# Side-chain swaps in a nanobody against Tai4

The target is a T6SS amidase immunity protein of the Tai4 family from Pluralibacter gergoviae.

Target sequence: MGAKIIHRYYIFMLMIVSLSAAAKVLPETSSFTQQQIFTHWVENRCIGKITADKALVSDANASAAAWLEVSSLPVEVFEKADAAIDKGLKEPLTGSTHYSYNVLKCTLIAQSRDIQHLYSQ

Starting nanobody, numbered sequentially along the chain: QVQLQESGGGLVQAGGSLRLSCAASGRAFSLFAIGWFRQAPGTEREFVAAIETEVGDTYYADSVKGRFTISIDKAKNTVYLQMNSLKPEDTAVYYCAAGFGPRSPSKYAYWGQGTQVTVSS

Predicted structure:
Amino acid sequence: MGAKIIHRYYIFMLMIVSLSAAAKVLPETSSFTQQQIFTHWVENRCIGKITADKALVSDANASAAAWLEVSSLPVEVFEKADAAIDKGLKEPLTGSTHYSYNVLKCTLIAQSRDIQHLYSQ
Amino acid sequence: QVQLQESGGGLVQAGGSLRLSCAASGRAFSLFAIGWFRQAPGTEREFVAAIETEVGDTYYADSVKGRFTISIDKAKNTVYLQMNSLKPEDTAVYYCAAGFGPRSPSKYAYWGQGTQVTVSS
Repeated sequence: MGAKIIHRYYIFMLMIVSLSAAAKVLPETSSFTQQQIFTHWVENRCIGKITADKALVSDANASAAAWLEVSSLPVEVFEKADAAIDKGLKEPLTGSTHYSYNVLKCTLIAQSRDIQHLYSQ
Repeated sequence: QVQLQESGGGLVQAGGSLRLSCAASGRAFSLFAIGWFRQAPGTEREFVAAIETEVGDTYYADSVKGRFTISIDKAKNTVYLQMNSLKPEDTAVYYCAAGFGPRSPSKYAYWGQGTQVTVSS
């Protein structure tokens, strides 16, 4: 008789815990693939290079460092990627006269052959 | 290109002080961090202190907190390590490094040649 009541309480408690665990938690940086981690590092590092806003520079560089913490790649890859970001930022985007599109450019650089080749060596 | 040159090492009695300097060139200050590491004979290289180049946030190994202070003079392209209350256990070759992580030596791309610090009892 007591076992049925305890079982019903455990089911109710498990349902509450499951609901809470599923809501409103950002994914951990460590849950991403190594290729995604490298790509996100490049994006954040690039953002830190395209702005004069010191708070955004600091946040972008700290965000890149957080991705770096979960990367298994050797530091030489990140050194080469940093130089490739600088090179890519010097190249113009076609078709724009009203906006610099530097944020878009950072996304495109991170997906570029030059950058992704550094990962897949 | 990044070049790093340490200076200021030497022999000091326990309880004494030394200030190490790291003259950094080129894009060392455009990287995320400049740090100090040390290596005693027969041991692995260990983190001592680091400073973020843009924001100036500092990081210390537990063994040196309260005794060592890292600072940066961007106008002179120099990072300093003020070492107070020195102990014989602080005896090591001290290396300046520049790179992308604050604490991990594997995240630093550039290294100086090192300067010897010897603390006699």

All structures and outcomes here are computed predictions, not laboratory measurements.

## Round 1: F100I and Y110R

Both swaps lie in the binder's CDR3, where F100 rests against target W41, F78, E79 and D82, and Y110 hydrogen-bonds to target E79. Compared with the starting design, the first parent, the pair produces looser predicted binding. No reliable pose emerges. Losing either aromatic ring could be responsible, and the parent stays.

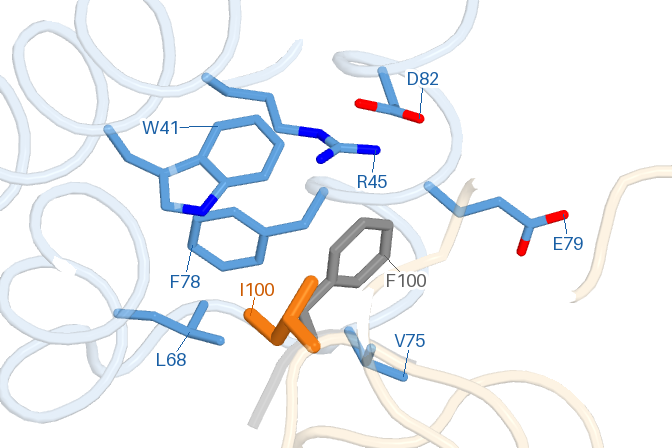
F100I, overlaid on the parent's pose near target W41, F78, E79 and D82, with the old side chain gray, the new one orange and target residues blue. Each close-up shows one of several predicted models, with close polar atoms joined by dashes; only those that persist from model to model count as bonds in the text.

## Round 2: F100V

This swap replaces only the binder ring that meets target W41 and F78. In terms of predicted binding, the variant is severely impaired. It has no dependable placement on the target, probably because valine is too short to cover the surface that phenylalanine buries. The swap is dropped.

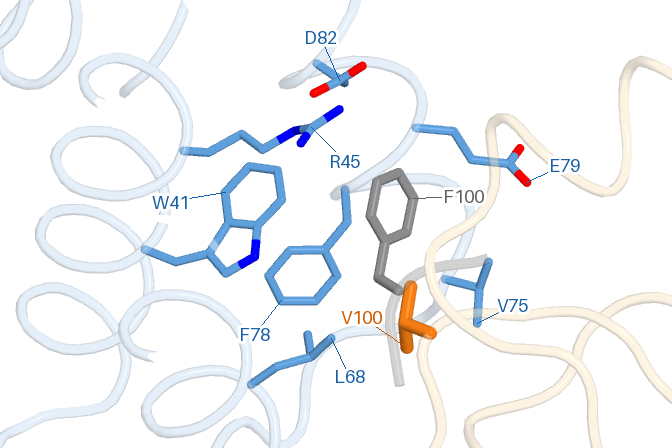
F100V with target W41, F78, E79 and D82.

## Round 3: Y108E

Binder Y108, in CDR3, only grazes target V75. With glutamate there, the computed binding is weakened relative to the parent, which is retained. The pose becomes uncertain, and so light a contact does not explain why. The new charge may be repelled by target E76 and E79, or the tyrosine may support the loop.

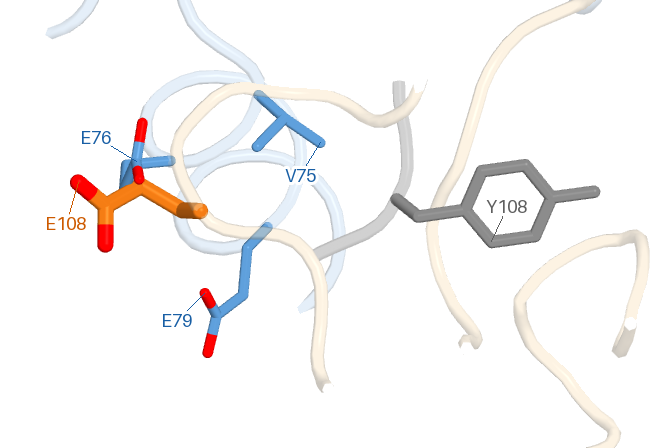
Y108E, overlaid on the parent's pose beside target V75, E76 and E79.

## Round 4: F32I

Binder F32, in CDR1, lies against target N61 and A65. For binding to the target, F32I is predicted to be beneficial, and the variant becomes the parent. I32 keeps N61 and exchanges A65 for target R45. Elsewhere, binder R27 gains a salt bridge to target E79, while binder K107 loses its hydrogen bond to the backbone of target S71. A compact, branched side chain may fit between R45 and N61 better than a ring.

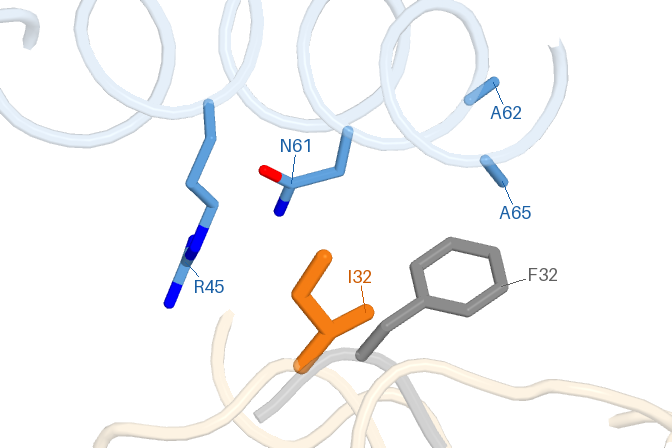
F32I with target R45, N61 and A65.

## Round 5: P102L and R103Y

Neither P102 nor R103, in the binder's CDR3, has a lasting contact with the target. Modelled in complex, the double variant is seemingly a stronger binder, and both swaps are carried forward. L102 settles against target A65, while Y103 just brushes target E69. Binder S104 and K107 also engage E69, and binder E52 hydrogen-bonds to target N61, although binder F100 loses touch with target V75. Added nonpolar contact or a more adaptable loop could explain the gain, but this round cannot separate the swaps.

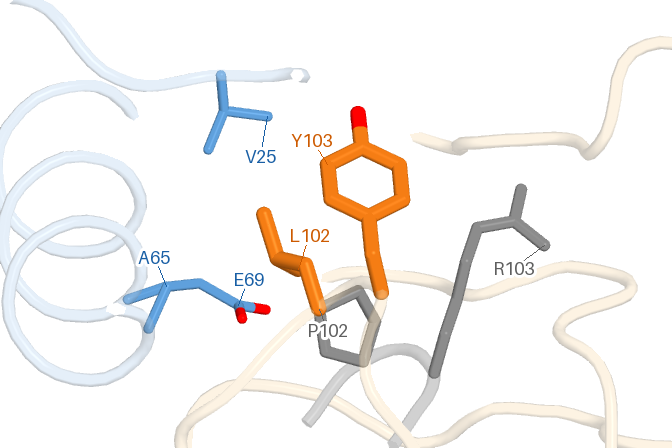
P102L and R103Y with target A65 and E69.

## Round 6: S104F

Binder S104, in CDR3, hydrogen-bonds to target E69 through both its side chain and its backbone. S104F yields a binder expected to grip the target less firmly than the parent, and it is discarded. The ring leans on E69, but the hydrogen bonds are gone. An acidic side chain is probably better served by a small donor than by nonpolar bulk.

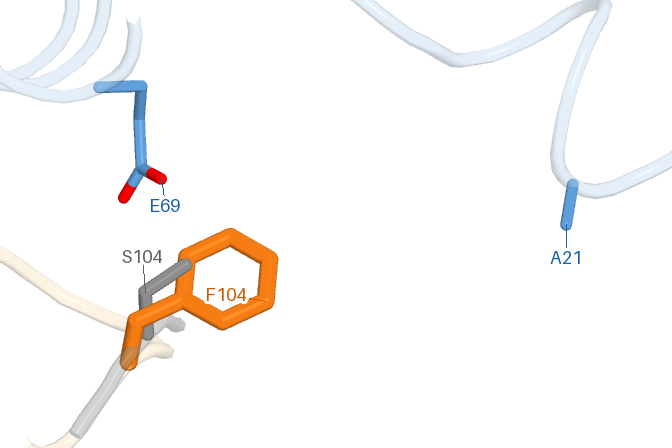
S104F with target A21 and E69.

## Round 7: F100V

In the current parent, binder F100 contacts target W41, R45, F78, E79 and D82. Valine here produces much looser predicted binding, so the parent stands. V100 reaches only W41, and binder Y110 loses its hydrogen bond to target E79. Together with round 2, this suggests that the large ring is an anchor that gains elsewhere cannot replace.

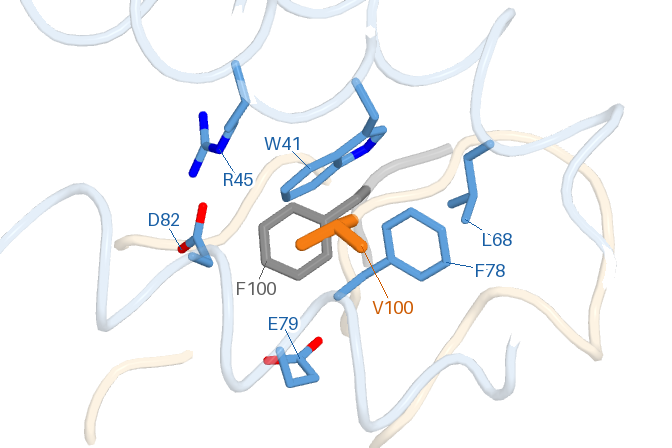
F100V with target W41, R45, F78, E79 and D82.

## Round 8: E52Q

Binder E52, in CDR2, hydrogen-bonds to target N61. The predicted binding of the E52Q variant is greatly improved, making it the new parent. Q52 keeps the bond to N61, nestles against target S58, and hydrogen-bonds to both its side chain and its backbone. Binder L102 now also reaches target A62, while the salt bridge from binder R27 disappears. Glutamine is about the size of glutamate, but it is uncharged and can donate hydrogen bonds as well as accept them, which likely suits this neutral polar patch.

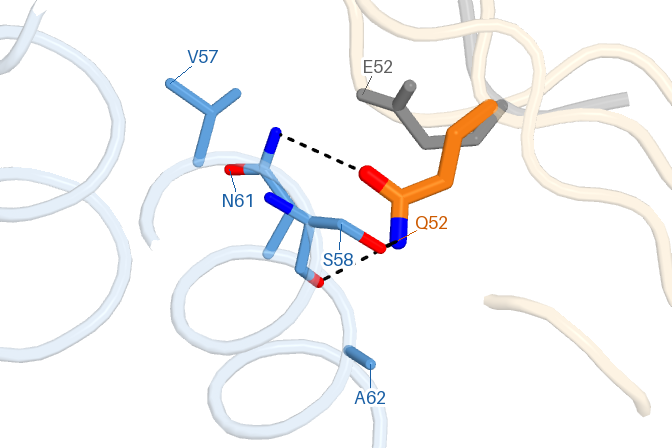
E52Q with target S58, N61 and A62.

## Round 9: L31T and I32L

In the binder's CDR1, L31 skims target R45, and I32 sits against target R45 and N61. The two swaps weaken computed binding relative to the parent, and neither is kept. T31 and L32 touch the same residues as before. Binder Q52 loses its bond to the side chain of target S58 but adds packing with N61, and binder S104 gains a backbone bond to target E69. These mixed changes do not clearly explain the decline or assign it to either swap.

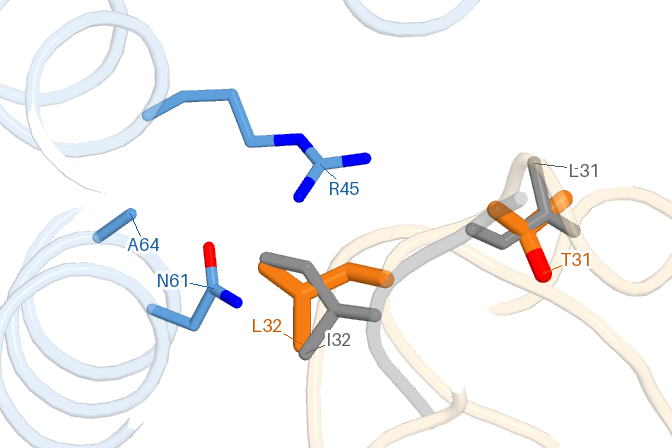
L31T and I32L with target R45, N61 and A64.

## Round 10: I32P and Q52E

Binder I32 spans target R45 and N61, while binder Q52 bonds to target S58 and N61. Changing both is predicted to be very harmful to binding, and the parent remains. P32 retains only R45, and E52 only N61. Binder L102 and K107 also lose packing against target A62 and E69, respectively. Reversing the swap from round 8 probably accounts for some of the loss, and proline may add to it by constraining CDR1.

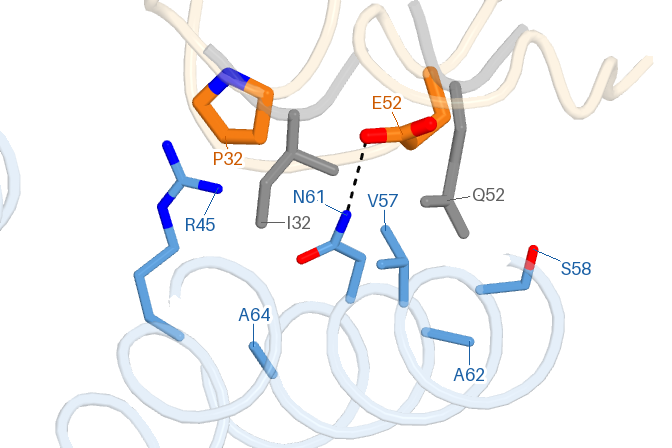
I32P and Q52E with target R45, S58 and N61.

## Round 11: E54S and G101W

Binder E54, in CDR2, rests on target V57, and binder G101, in CDR3, lightly touches target A65 and L68. The modelled double variant appears to be a far weaker binder and is set aside. S54 makes only glancing contact with target V57 and N61, while W101 spreads over target N61, A62 and A65. Binder R27 gains salt bridges to target E79, D82 and D86, but binder Q52 loses its hold on target S58. The tryptophan may push CDR2 out of place, though the shorter residue at 54 could also contribute.

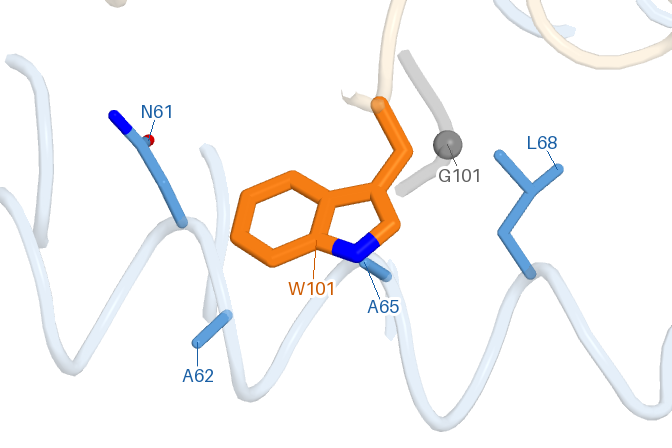
G101W with target N61, A62, A65 and L68.

## Round 12: S30Q and Q52V

Binder S30, in CDR1, makes a backbone hydrogen bond to target R45, and binder Q52 engages target S58 and N61. The pair yields a binder expected to hold the target much less firmly, so the parent is unchanged. Q30 preserves the backbone bond, but V52 scarcely reaches N61. Binder L102 leaves target A62 and A65, and new CDR3 backbone bonds to target E69 do not compensate. Valine's lack of side-chain hydrogen bonding is the likelier cause, although the swaps are not tested separately.

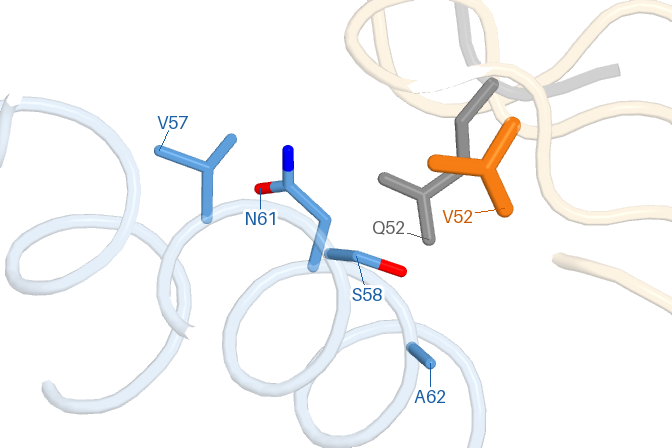
Q52V with target S58, N61 and A62.

## Round 13: I32Y

This swap puts an aromatic ring where binder I32 meets target R45 and N61. Predicted binding is much looser than for the parent, which is kept. Y32 lies across target N61, A62 and A65, much as the original phenylalanine did. Binder L31 and R27 gain polar contacts, but binder Q52 loses its bonds to target N61 and the S58 backbone. The ring probably crowds the patch that Q52 needs.

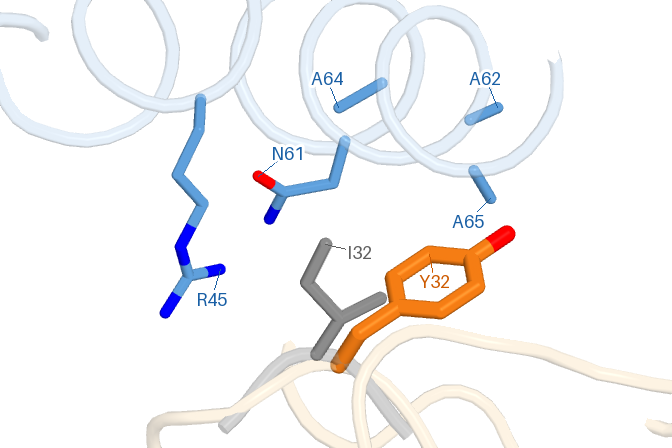
I32Y with target R45, N61, A62 and A65.

## Round 14: L102I

Binder L102 covers target A62 and A65. With isoleucine in its place, predicted binding is essentially unchanged, and the parent keeps leucine. I102 makes only faint contact with A65, suggesting that close packing against these alanines is not essential.

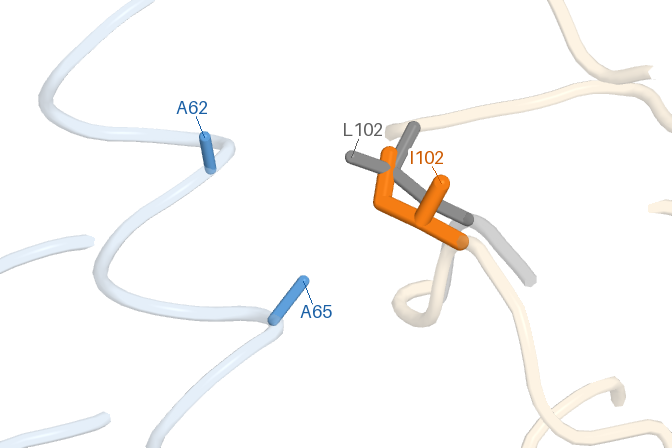
L102I with target A62 and A65.

## Round 15: Y103F

Binder Y103 has no persistent target contact in this parent. Removing its hydroxyl leaves computed binding about the same, and the swap is not adopted. F103 likewise stays clear of the target, so the hydroxyl seems dispensable. A salt bridge between binder R27 and target E79 returns without evident benefit.

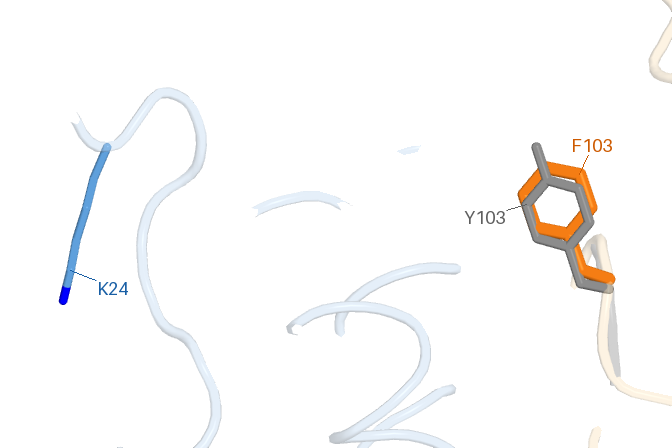
Y103F near target K24.

## Round 16: Y103R

This swap restores the starting arginine in place of binder Y103, which has no stable partner on the target. It is predicted to be inconsequential for binding, and tyrosine stays. R103 finds no partner either, and the bridge from binder R27 to target E79 appears again. This tolerance hints that P102L supplies the gain in round 5, though the parent has changed since then.

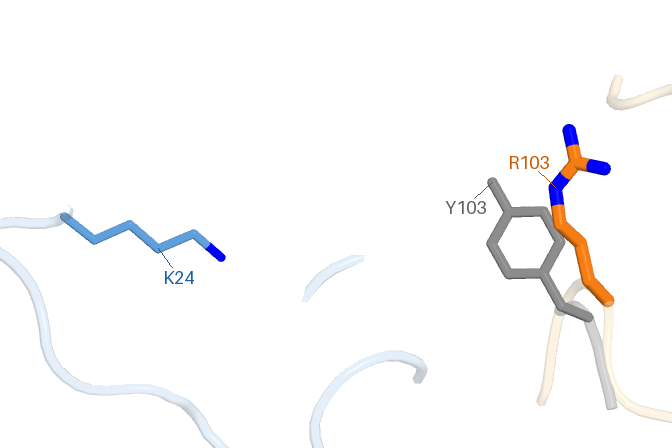
Y103R near target K24.

## Round 17: G101H

Binder G101 makes only slight contact with target A65 and L68. In the modelled complex, G101H looks like a weaker binder, and it is not carried forward. H101 presses against target A65, L68 and E69, and hydrogen-bonds to E69 and the A65 backbone. These added contacts do not explain the decline. Glycine may permit a loop shape or close approach that neither histidine nor tryptophan allows.

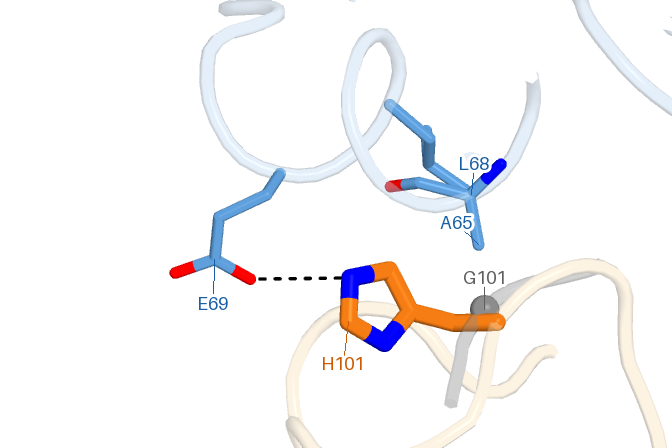
G101H with target A65, L68 and E69.

## Round 18: L31R and Y110N

Binder L31 brushes target R45, while binder Y110 lies against target E79 and hydrogen-bonds to it. The pair yields a binder expected to grip about as firmly as the parent, which stays in place. R31 forms a salt bridge with E79 and binder A109 gains contact with it, whereas N110 hardly reaches it. One way of engaging E79 may be substituting for another, or neither swap may matter much.

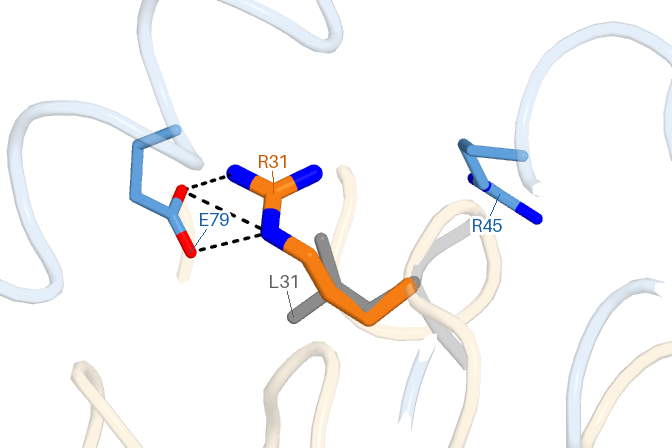
L31R with target R45 and E79.

## Final design

The best design is the parent established in round 8, carrying F32I, E52Q, P102L and R103Y. It is predicted to bind far better than the starting nanobody, and its interface is modelled with confidence.

Final sequence: QVQLQESGGGLVQAGGSLRLSCAASGRAFSLIAIGWFRQAPGTEREFVAAIQTEVGDTYYADSVKGRFTISIDKAKNTVYLQMNSLKPEDTAVYYCAAGFGLYSPSKYAYWGQGTQVTVSS

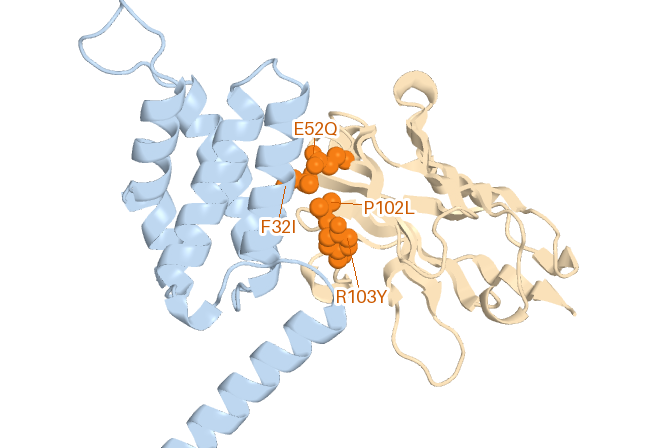
The whole final complex, with the target pale blue, the binder pale orange and the side chains that differ from the start as orange spheres.

## What the target wants from a binder

On this largely helical site, the predictions favor a large aromatic side chain at binder position 100, against target W41, F78, E79 and D82, and a neutral amide at 52, bonding to target S58 and N61. They also favor compact, branched isoleucine at 32, between target R45 and N61, and a small hydrogen-bond donor at 104, facing target E69. Leucine or isoleucine serves at 102, while 103 tolerates tyrosine, phenylalanine or arginine.

Supporting contacts run from the binder's S30 backbone to target R45, from binder E54, V55 and D57 to the target's K54–S58 stretch, from binder K107 to target L68, E69 and S71, and from binder Y110 to target E79.

The predictions argue against shrinking binder F100, removing the amide at 52, placing rings at 32, 101 or 104, and putting glutamate at 108. Extra contacts alone are a poor guide, since salt bridges from binder R27 accompany better, equal and worse predicted binding. The favored designs keep F100 seated and leave Q52 room to bond with the target.